# An antibody Fv against an Enterobacteriaceae integrase

The binder covered a face of the integrase formed by helices and adjoining loops, where aromatic and aliphatic side chains lay among polar and charged ones.

Target sequence, possibly one domain of the protein: MNAFPTRHEIASIINRLKTGAVDRTYAAQWAFSIIDADDIRVTDQVAWKVIQSLGAVDLPSSDRDYLYGIDDLNDWLRLLES

Starting Fv: VH: QVQLQESGPGLVKPSETLSLTCTVSGFSLGGYFWHWVRQAPGKGLEWLGVIDQEGNTVYNTPFTSRLTISVDTSKNQFSLKLSSVTAADTAVYYCARAYGFVLGHWGQGTLVTVSS VL: EIVLTQSPDFQSVTPKEKVTITCRASQSVRNKVHWYQQKPDQSPKLLIKHASTLHSGIPSRFSGSGSGTDFTLTINSLEAEDAATYYCQQVKSLPFTFGQGTKLEIK

Structure prediction before any mutation:
């Protein structure tokens, strides 16, 4: 992937994750394809912050299944609307 | 060109708290994941923990009772405190910048010796 | 705890040869394996991420493969500068673990 995604595209992935249309592995790998891009140009720092969080969405936690839960996903969506 | 530099005392007495700071230059702490990894002399690597862009931490299971990672955004620093140390905690300590758990940038490492 | 067992522990190698290092996980880690290179008295350096993705700036002679429990790091035409210790790491489940390391030396 050569182009930095729009906030709408990022929000679409997060909403599909919330509904179960995609799983955490898919969402994290999608985000990593953007993070790993050699020539990525970051012009939206809020979107960049959310993408890096999304790239870690499948990470485990010591006291629950995952580090990030539904409240975190909703917070990310809220950041994208600002 | 991000650079990470570990600093702190090279000698710590048993039962005391090991305290290290990683100073980041070239970039802000926000938007990335910040890790600590150590390596006992002649041994392999051991992951200790991570702090995210919101201050959430994940500690490796053996360290959950002794380890604290914190961030000071005004100084562009993140820190490690490891309490109740023993000789088994003697190691080179590395800080690292990552996206998620992929550690792409590492500091030079600093040796901490635990000895009376 | 997921144990990563690397093979071999040590290998003396001739330049230009193909070198294969394996990493076997005690249970499935899917593709959550990364490979690091550590030269003497240096910090580790990321080579391969997510089992098979070459990290930016790493020479194309390095490649990674595998999924599940069996992973391989390959150096297709070894160069003298590749003398180092190589570590695999799993980040599927806590506690996160590294393999014990594979040391390569030049003959």
């Amino acid at each position: 992937m050569n182009a930095f995604p729009t906030r709408h595209e990022i929000a679409s992935i997060i909403n599909r994750l919330k509904t179960g249309a995609v799983d955490r592995t898919y969402a994290a790998q999608w985000a990593f394809s953007i993070i790993d891009a050699d020539d990525i140009r970051v012009t939206d720092q809020v979107a960049w912050k959310v993408i890096q969080s999304l790239g870690a969405v499948d990470l485990p936690s010591s006291d629950r299944d995952y580090l990030y839960g539904i409240d975190d996903l909703n917070d990310w969506l809220r950041l994208l609307e600002s | 060109q991000v650079q990470l530099q570990e600093s702190g005392p090279g000698l710590v007495k048993p039962s005391e708290t090991l305290s290290l700071t990683c100073t980041v230059s070239g970039f802000s702490l926000g938007g990335y994941f910040w890790h600590w990894v150590r390596q006992a002399p002649g041994k392999g690597l051991e992951w200790l923990g991570v702090i995210d862009q919101e201050g959430n931490t994940v500690y490796n299971t053996p360290f959950t009772s002794r380890l604290t990672i914190s961030v000071d955004t005004s100084k562009n620093q993140f820190s490690l405190k490891l309490s109740s140390v023993t000789a088994a905690d003697t190691a080179v300590y590395y800080c690292a910048r990552a996206y998620g758990f992929v550690l792409g940038h590492w500091g030079q490492g600093t040796l901490v010796t635990v000895s009376s | 705890e997921i144990v990563l067992t690397q093979s071999p522990d040590f290998q003396s190698v001739t330049p230009k040869e193909k070198v294969t290092i394996t990493c076997r996980a005690s249970q499935s880690v899917r593709n959550k394996v990364h490979w690091y290179q550590q030269k003497p008295d240096q910090s580790p350096k990321l080579l391969i991420k997510h089992a098979s993705t070459l990290h930016s700036g790493i020479p194309s002679r390095f490649s990674g493969s595998g999924s599940g429990t069996d992973f391989t790091l390959t150096i297709n035409s070894l160069e003298a500068e590749d003398a180092a210790t190589y570590y695999c790491q799993q980040v599927k489940s806590l506690p996160f673990t590294f393999g014990q390391g594979t040391k390569l030396e030049i003959k």

All structures, and whether each change helped or hurt binding, were computed and never checked by experiment. Numbering is sequential along each chain and follows no antibody scheme. Each step was compared with the parent, the best design up to that point.

## The central loops of the binding site

Step 1 combined heavy-chain p.Phe33Thr with light-chain p.Lys32Asn and was computed to be strongly unfavorable. In the parent, the CDR-H1 phenylalanine rested on target Ala56, and the CDR-L1 lysine formed a salt bridge with target Asp58. The variant could not be placed reliably. Losing the ring, the charge or both may have been responsible.

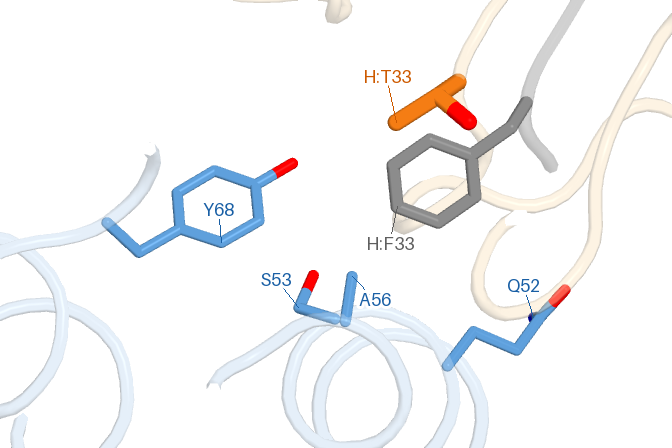
Heavy-chain p.Phe33Thr, with the old side chain in gray, the new one in orange, and target Gln52, Ser53, Ala56 and Tyr68 in blue. Dashes in these pictures mark polar contacts in a single prediction; only those that persist from model to model count as bonds in the text.

Step 2, heavy-chain p.Gln53Ile in CDR-H2, was computed to be unfavorable. The glutamine had lain against target Lys49, hydrogen bonding to its backbone and to target Ser53. Isoleucine's side chain can make neither bond, a plausible cause, although its placement was uncertain.

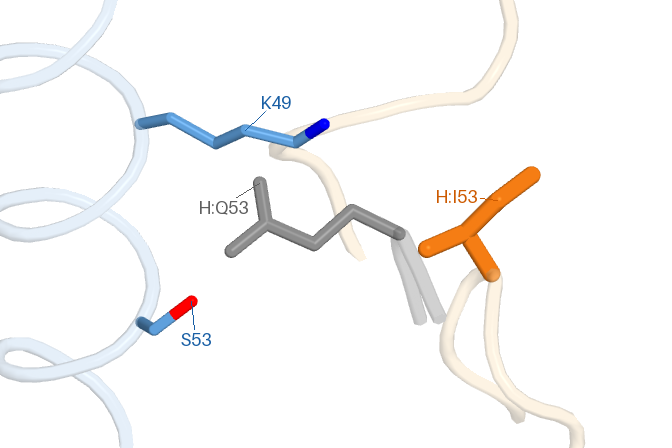
Heavy-chain p.Gln53Ile beside target Lys49 and Ser53.

In step 3, heavy-chain p.Gly100Leu/p.Phe101Leu in CDR-H3 was computed to be unfavorable. The glycine had grazed target Ala56 and Leu59, and the phenylalanine had packed against that same leucine. No dependable complex emerged, so crowding at the glycine site and loss of aromatic packing both remained possible.

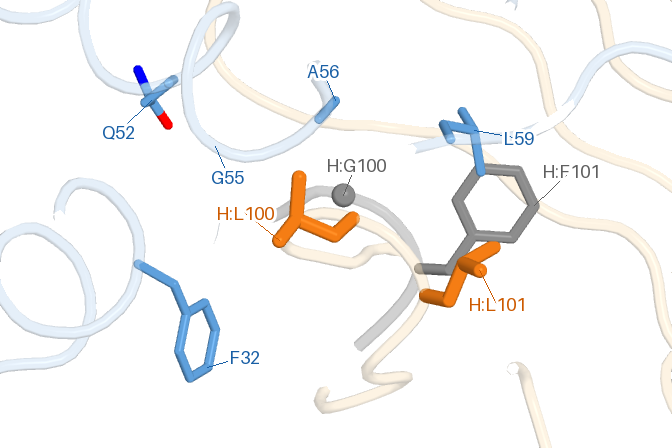
Heavy-chain p.Gly100Leu/p.Phe101Leu near target Phe32, Gly55, Ala56 and Leu59.

Heavy-chain p.Phe33Glu/p.Gly100Asn, step 4, was computed to be highly unfavorable. Both original residues lay near target Ala56. Burying a charge and an amide beside its methyl group could be costly, but there was no trustworthy pose to check this against.

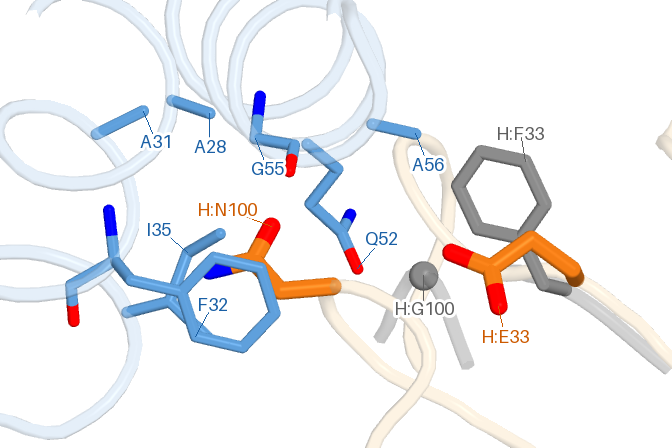
Heavy-chain p.Phe33Glu/p.Gly100Asn laid onto the parent's pose, near target Phe32, Gln52, Gly55 and Ala56.

Step 5 paired heavy-chain p.Phe33His with light-chain p.Leu94Tyr and was computed to be markedly unfavorable. A more polar ring replaced the one on target Ala56, and a bulkier residue replaced the CDR-L3 leucine on target Ser61 and Ser62. The binding mode was unresolved, and the starting design remained the parent.

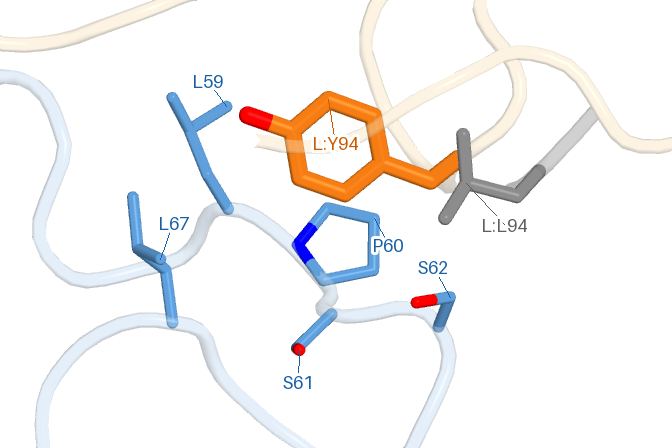
Light-chain p.Leu94Tyr laid onto the parent's pose, beside target Pro60, Ser61 and Ser62.

In step 6, heavy-chain p.Tyr99Asp/p.Phe101Arg was computed to be favorable, and the variant became the parent. The tyrosine had packed against target Phe32 and Ile35 and hydrogen bonded to Asp36, whereas the aspartate only brushed the target. The arginine kept the contact with target Leu59, added Phe32 and formed a salt bridge with Asp58. Its long stem and charged tip probably suited this mixed surface.

The binder also shifted. Light-chain Arg30 replaced light-chain Lys32 as a partner of target Asp58, the heavy-chain Gly100 backbone bonded to target Gln52, and light-chain His50 bonded to target Asp36. Heavy-chain Val58 and Val102 lost their packing. Neither mutation could be credited alone.

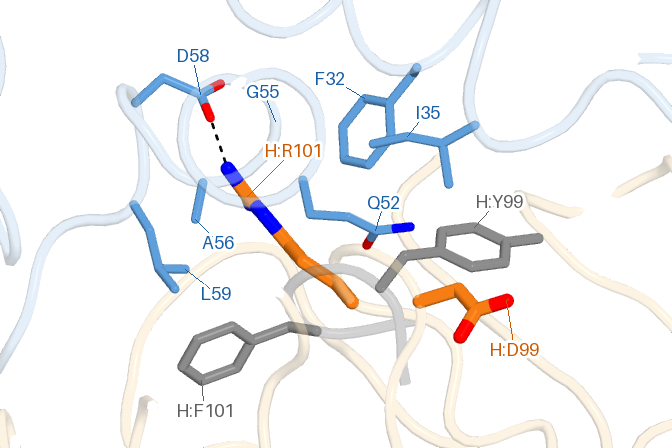
Heavy-chain p.Tyr99Asp/p.Phe101Arg with target Phe32, Ile35, Asp58 and Leu59.

Step 7, light-chain p.Leu94Ile, was computed to be strongly unfavorable. The leucine now touched target Leu59 and Ser61 and shared a backbone-to-backbone hydrogen bond with Pro60. Isoleucine branches closer to the backbone and may have disturbed that fit, though it yielded no reliable structure.

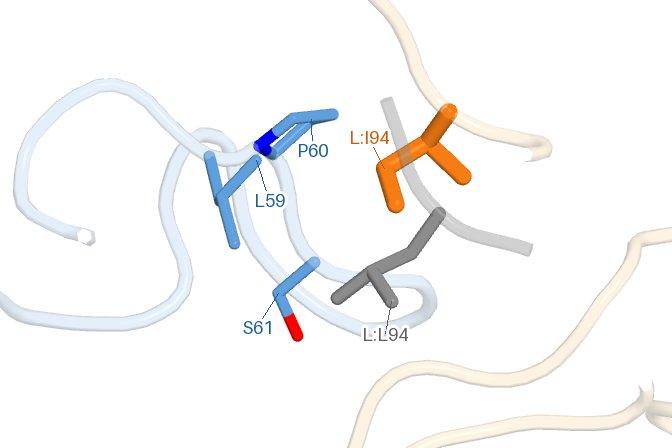
Light-chain p.Leu94Ile against target Leu59, Pro60 and Ser61.

For step 8, heavy-chain p.Gln53His/p.Arg101Gln, the computed effect was very unfavorable. In the parent, heavy-chain Gln53 only skimmed target Lys49, while the arginine engaged target Phe32, Asp58 and Leu59. Removal of the salt bridge was a likely contributor, but the mutations were not separated and the pose was uncertain.

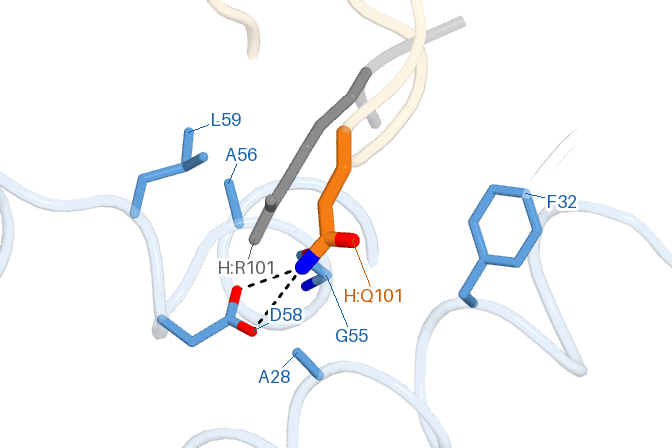
Heavy-chain p.Arg101Gln near target Phe32, Asp58 and Leu59.

Step 9, heavy-chain p.Gly100Ser, was computed to be favorable and was carried forward. Serine retained glycine's backbone bond to target Gln52, packed against Gly55 and added hydrogen bonds to the target backbone at Gln52, Gly55 and Ala56. A small hydroxyl side chain apparently satisfied these backbone groups without crowding them.

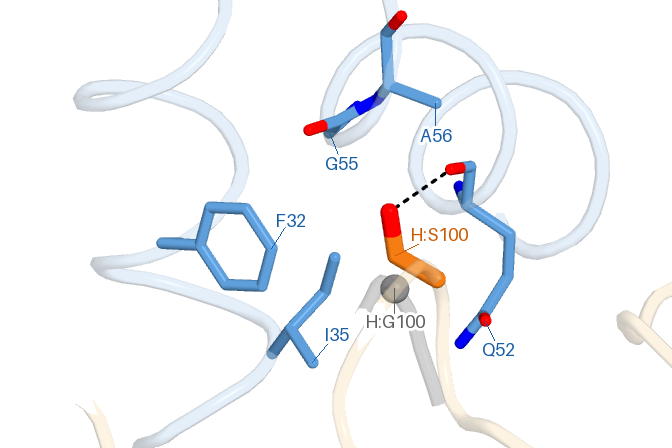
Heavy-chain p.Gly100Ser beside target Gln52, Gly55 and Ala56.

In step 10, heavy-chain p.Asp52Leu/p.Val102Ile was computed to be favorable, and both mutations were kept. In CDR-H2, leucine exchanged the aspartate's hydrogen bond to target Tyr68 for packing against target Leu67 and Tyr68. In CDR-H3, isoleucine reached target Phe32, where valine had merely grazed target Asp36. Better nonpolar contact at either site could explain the gain.

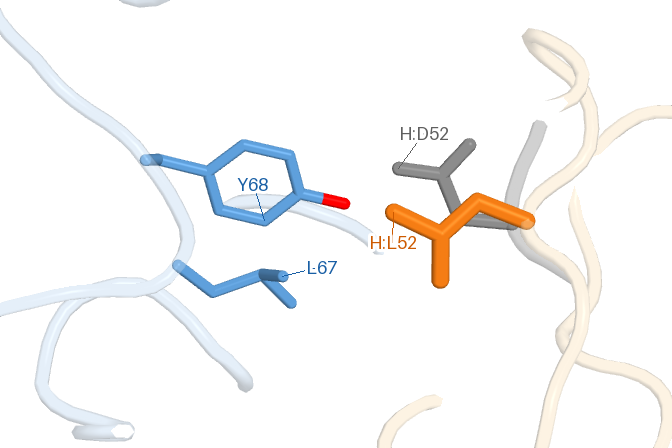
Heavy-chain p.Asp52Leu with target Leu67 and Tyr68.

## CDR-H3 and its neighbors along the target helices

Step 11, heavy-chain p.Asp99Gln/p.Arg101Ile, was computed to be strongly unfavorable. Glutamine replaced a loosely engaged aspartate and gained contacts with target Phe32 and Asp36. Isoleucine packed against target Asp58 and Leu59 but lacked arginine's salt bridge and its bond to the target Gly55 backbone. The binder moved, taking heavy-chain Tyr32 from target Trp48 and Gln52 to Phe32, Ile35 and Asp36. The new contacts seemingly did not repay the losses.

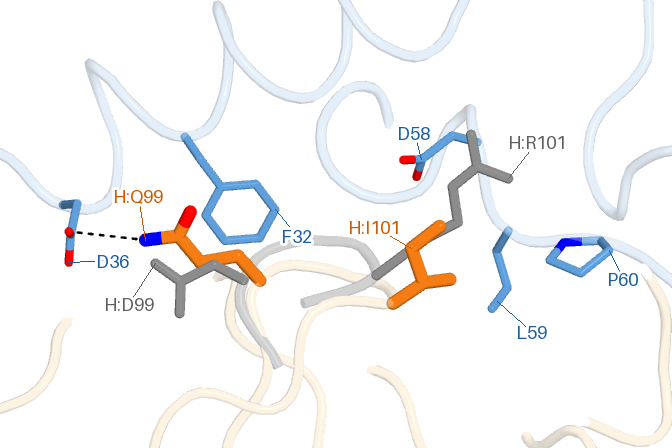
Heavy-chain p.Asp99Gln/p.Arg101Ile, with the parent laid onto the new pose, near target Phe32, Asp36, Asp58 and Leu59.

Heavy-chain p.Ser100His/p.Arg101Met followed in step 12 and was computed to be highly unfavorable. It removed both the hydroxyl that bonded to the target backbone and the charge that paired with target Asp58. Histidine may also have been too large, although no credible pose was obtained.

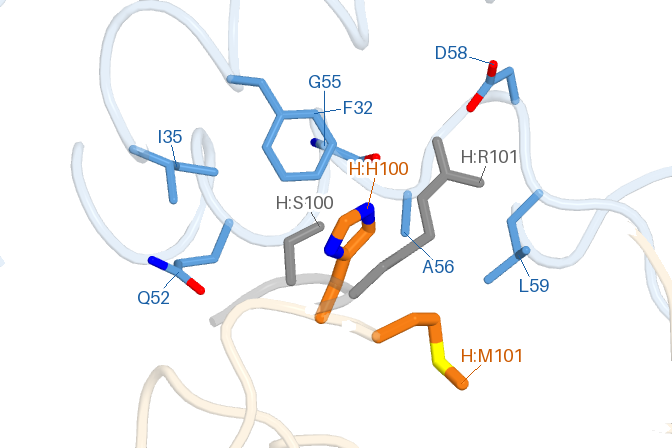
Heavy-chain p.Ser100His/p.Arg101Met laid onto the parent's pose, near target Gln52, Gly55, Asp58 and Leu59.

In step 13, heavy-chain p.Glu54Met/p.Asp99Phe was computed to be very unfavorable. Neither acid had held the target firmly. Methionine brushed target Lys49, and phenylalanine packed against target Ile35. Elsewhere, heavy-chain Tyr32 lost its packing on target Gln52, and light-chain Leu94 lost its bond to target Pro60, so the cost may have been indirect.

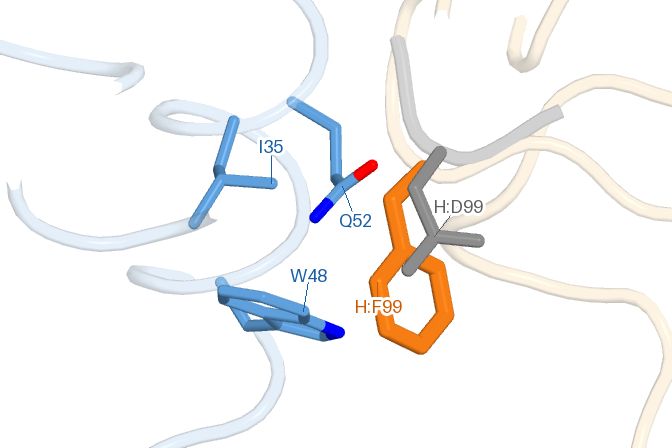
Heavy-chain p.Asp99Phe among target Ile35, Trp48 and Gln52.

Step 14 introduced heavy-chain p.Gly31Pro/p.Tyr32Lys in CDR-H1, which was computed to be markedly unfavorable. The glycine had made only glancing contacts, but the tyrosine had bonded to target Trp48 and rested on Gln52. With no settled pose, either the lost ring or proline's constraint on the loop could have been the cause.

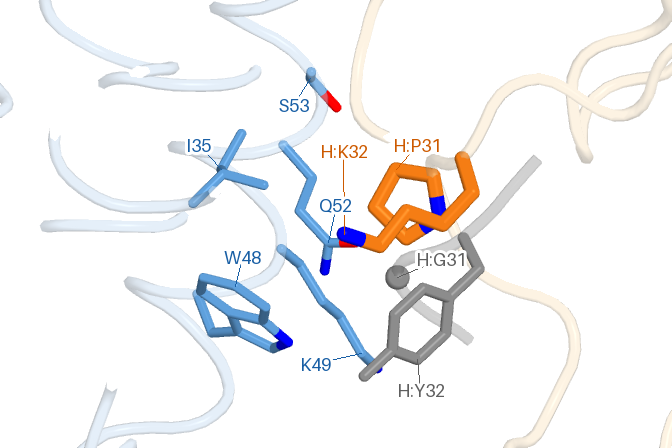
Heavy-chain p.Gly31Pro/p.Tyr32Lys near target Trp48, Lys49 and Gln52.

Step 15, heavy-chain p.Asp99Gln with light-chain p.Lys49Arg, was computed to be about neutral and was not kept. Glutamine packed against target Trp48 and Gln52, which aspartate had hardly reached. The framework arginine preserved lysine's salt bridge to target Asp36, bonded to its backbone and also paired with target Asp38. Heavy-chain Glu54 gained contacts, while heavy-chain Phe33 left target Ala56. The added contacts brought no clear benefit, but glutamine's apparent tolerance here suggested that losing heavy-chain Arg101 had driven step 11.

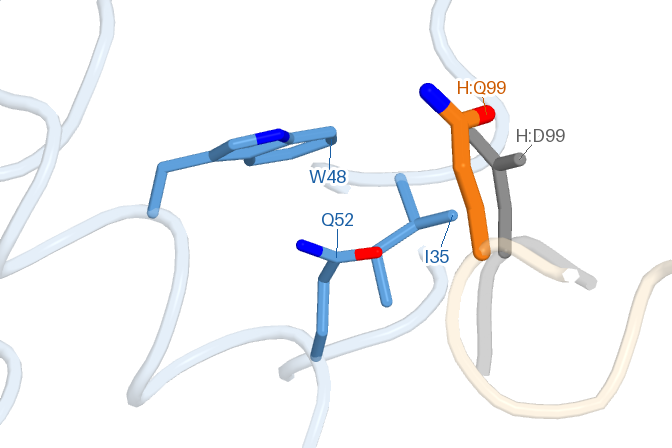
Heavy-chain p.Asp99Gln among target Ile35, Trp48 and Gln52.

In step 16, heavy-chain p.Gln53Tyr/p.Ser100Val was computed to be unfavorable. Tyrosine kept the packing on target Lys49 and bonded to Ser53. Valine occupied serine's site and retained the main-chain bond to target Gln52, but lacked the hydroxyl's bonds to the target backbone. That loss may have outweighed the additions, including new contacts from heavy-chain Tyr32 and Asp99.

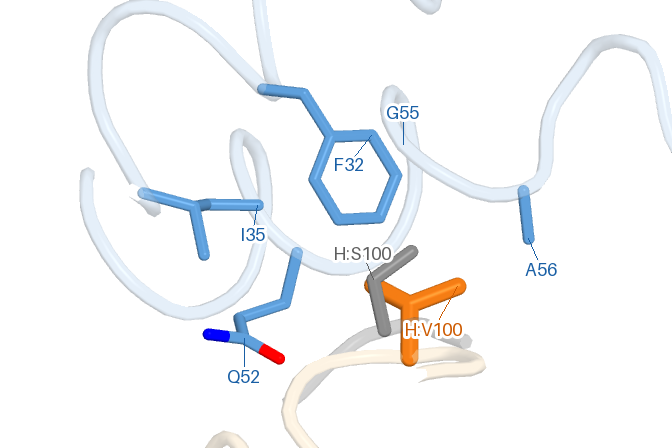
Heavy-chain p.Ser100Val beside target Phe32, Gln52, Gly55 and Ala56.

## The flanking loops

Step 17, light-chain p.Lys32Tyr, was computed to be favorable and entered the parent. The lysine, which had lost its salt bridge in step 6, scarcely reached target Phe32. Tyrosine packed against target Phe32 and Asp58 and hydrogen bonded to Gln29 and Asp58, so both ring and hydroxyl appeared useful. Heavy-chain Glu54 gained bonds to target Ser53 and Tyr68, while heavy-chain Ser100 and Ile102 gave up their packing on target Phe32.

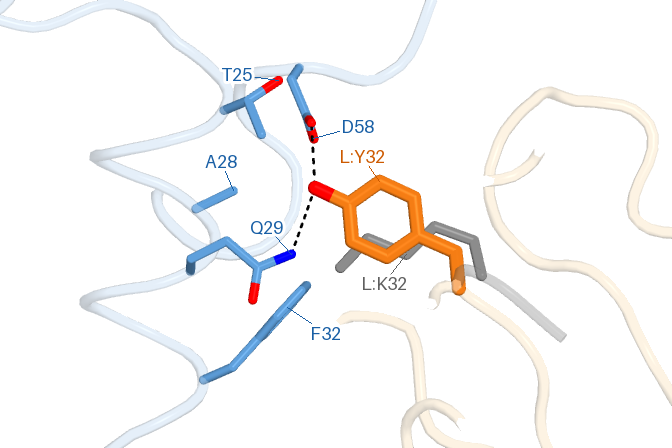
Light-chain p.Lys32Tyr with target Gln29, Phe32 and Asp58.

Heavy-chain p.Gly31Asp/p.Val58His, step 18, was computed to be favorable and was retained. Both original residues had been in marginal contact. Aspartate lay against target Gln45 and bonded through its backbone to target Gln52, while the CDR-H2 histidine packed against target Leu67. Light-chain Leu94 also reached that leucine as heavy-chain Leu52 left it. The larger side chains probably filled out the edges of the interface, though their separate shares were unknown.

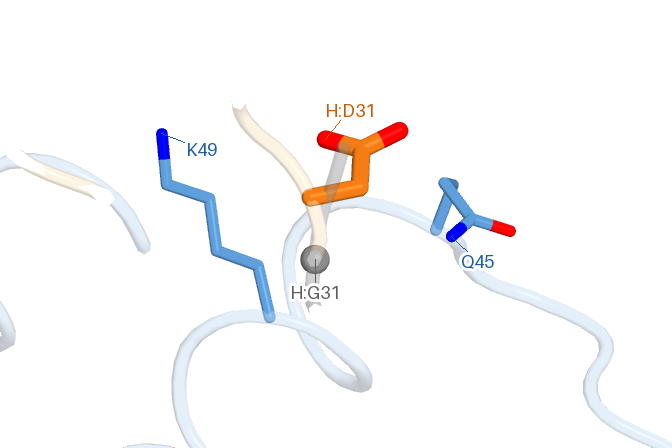
Heavy-chain p.Gly31Asp near target Gln45 and Lys49.

## The whole interface

The best design came from step 18 and was computed to be far more favorable than the start. It carried heavy-chain p.Gly31Asp/p.Asp52Leu/p.Val58His/p.Tyr99Asp/p.Gly100Ser/p.Phe101Arg/p.Val102Ile and light-chain p.Lys32Tyr.

Final Fv: VH: QVQLQESGPGLVKPSETLSLTCTVSGFSLGDYFWHWVRQAPGKGLEWLGVILQEGNTHYNTPFTSRLTISVDTSKNQFSLKLSSVTAADTAVYYCARADSRILGHWGQGTLVTVSS VL: EIVLTQSPDFQSVTPKEKVTITCRASQSVRNYVHWYQQKPDQSPKLLIKHASTLHSGIPSRFSGSGSGTDFTLTINSLEAEDAATYYCQQVKSLPFTFGQGTKLEIK

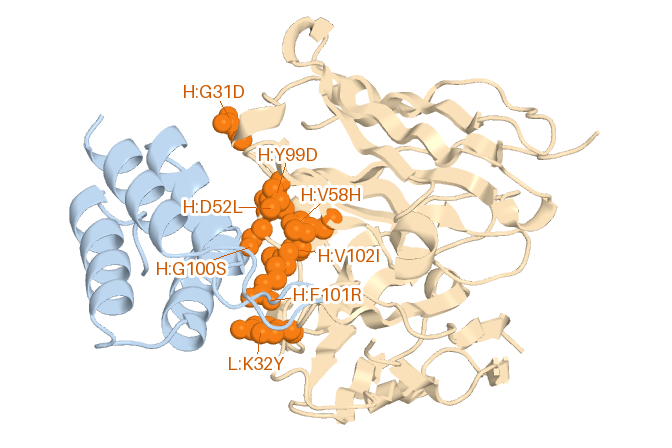
The final complex, with the target in pale blue, the binder in pale orange and side chains that differ from the start as orange spheres.

At the center, the predictions favored a small hydroxyl side chain at heavy-chain 100, against the target backbone near Gln52, and arginine at heavy-chain 101, pairing with target Asp58 while lying on Phe32 and Leu59. Tyrosine at light-chain 32 complemented the same patch. Packing near target Leu67 and Tyr68 from heavy-chain Leu52 and His58 was also favored, as were heavy-chain Asp31, Asp99 and Ile102, but each only within a pair of mutations.

The predictions also favored keeping leucine at light-chain 94 and a hydrogen-bonding side chain at heavy-chain 53. Less directly, they supported heavy-chain Tyr32 and Phe33 and argued against bulk at heavy-chain 100 or loss of the charge at heavy-chain 101. Trading these central polar interactions for extra packing was the kind of change to avoid.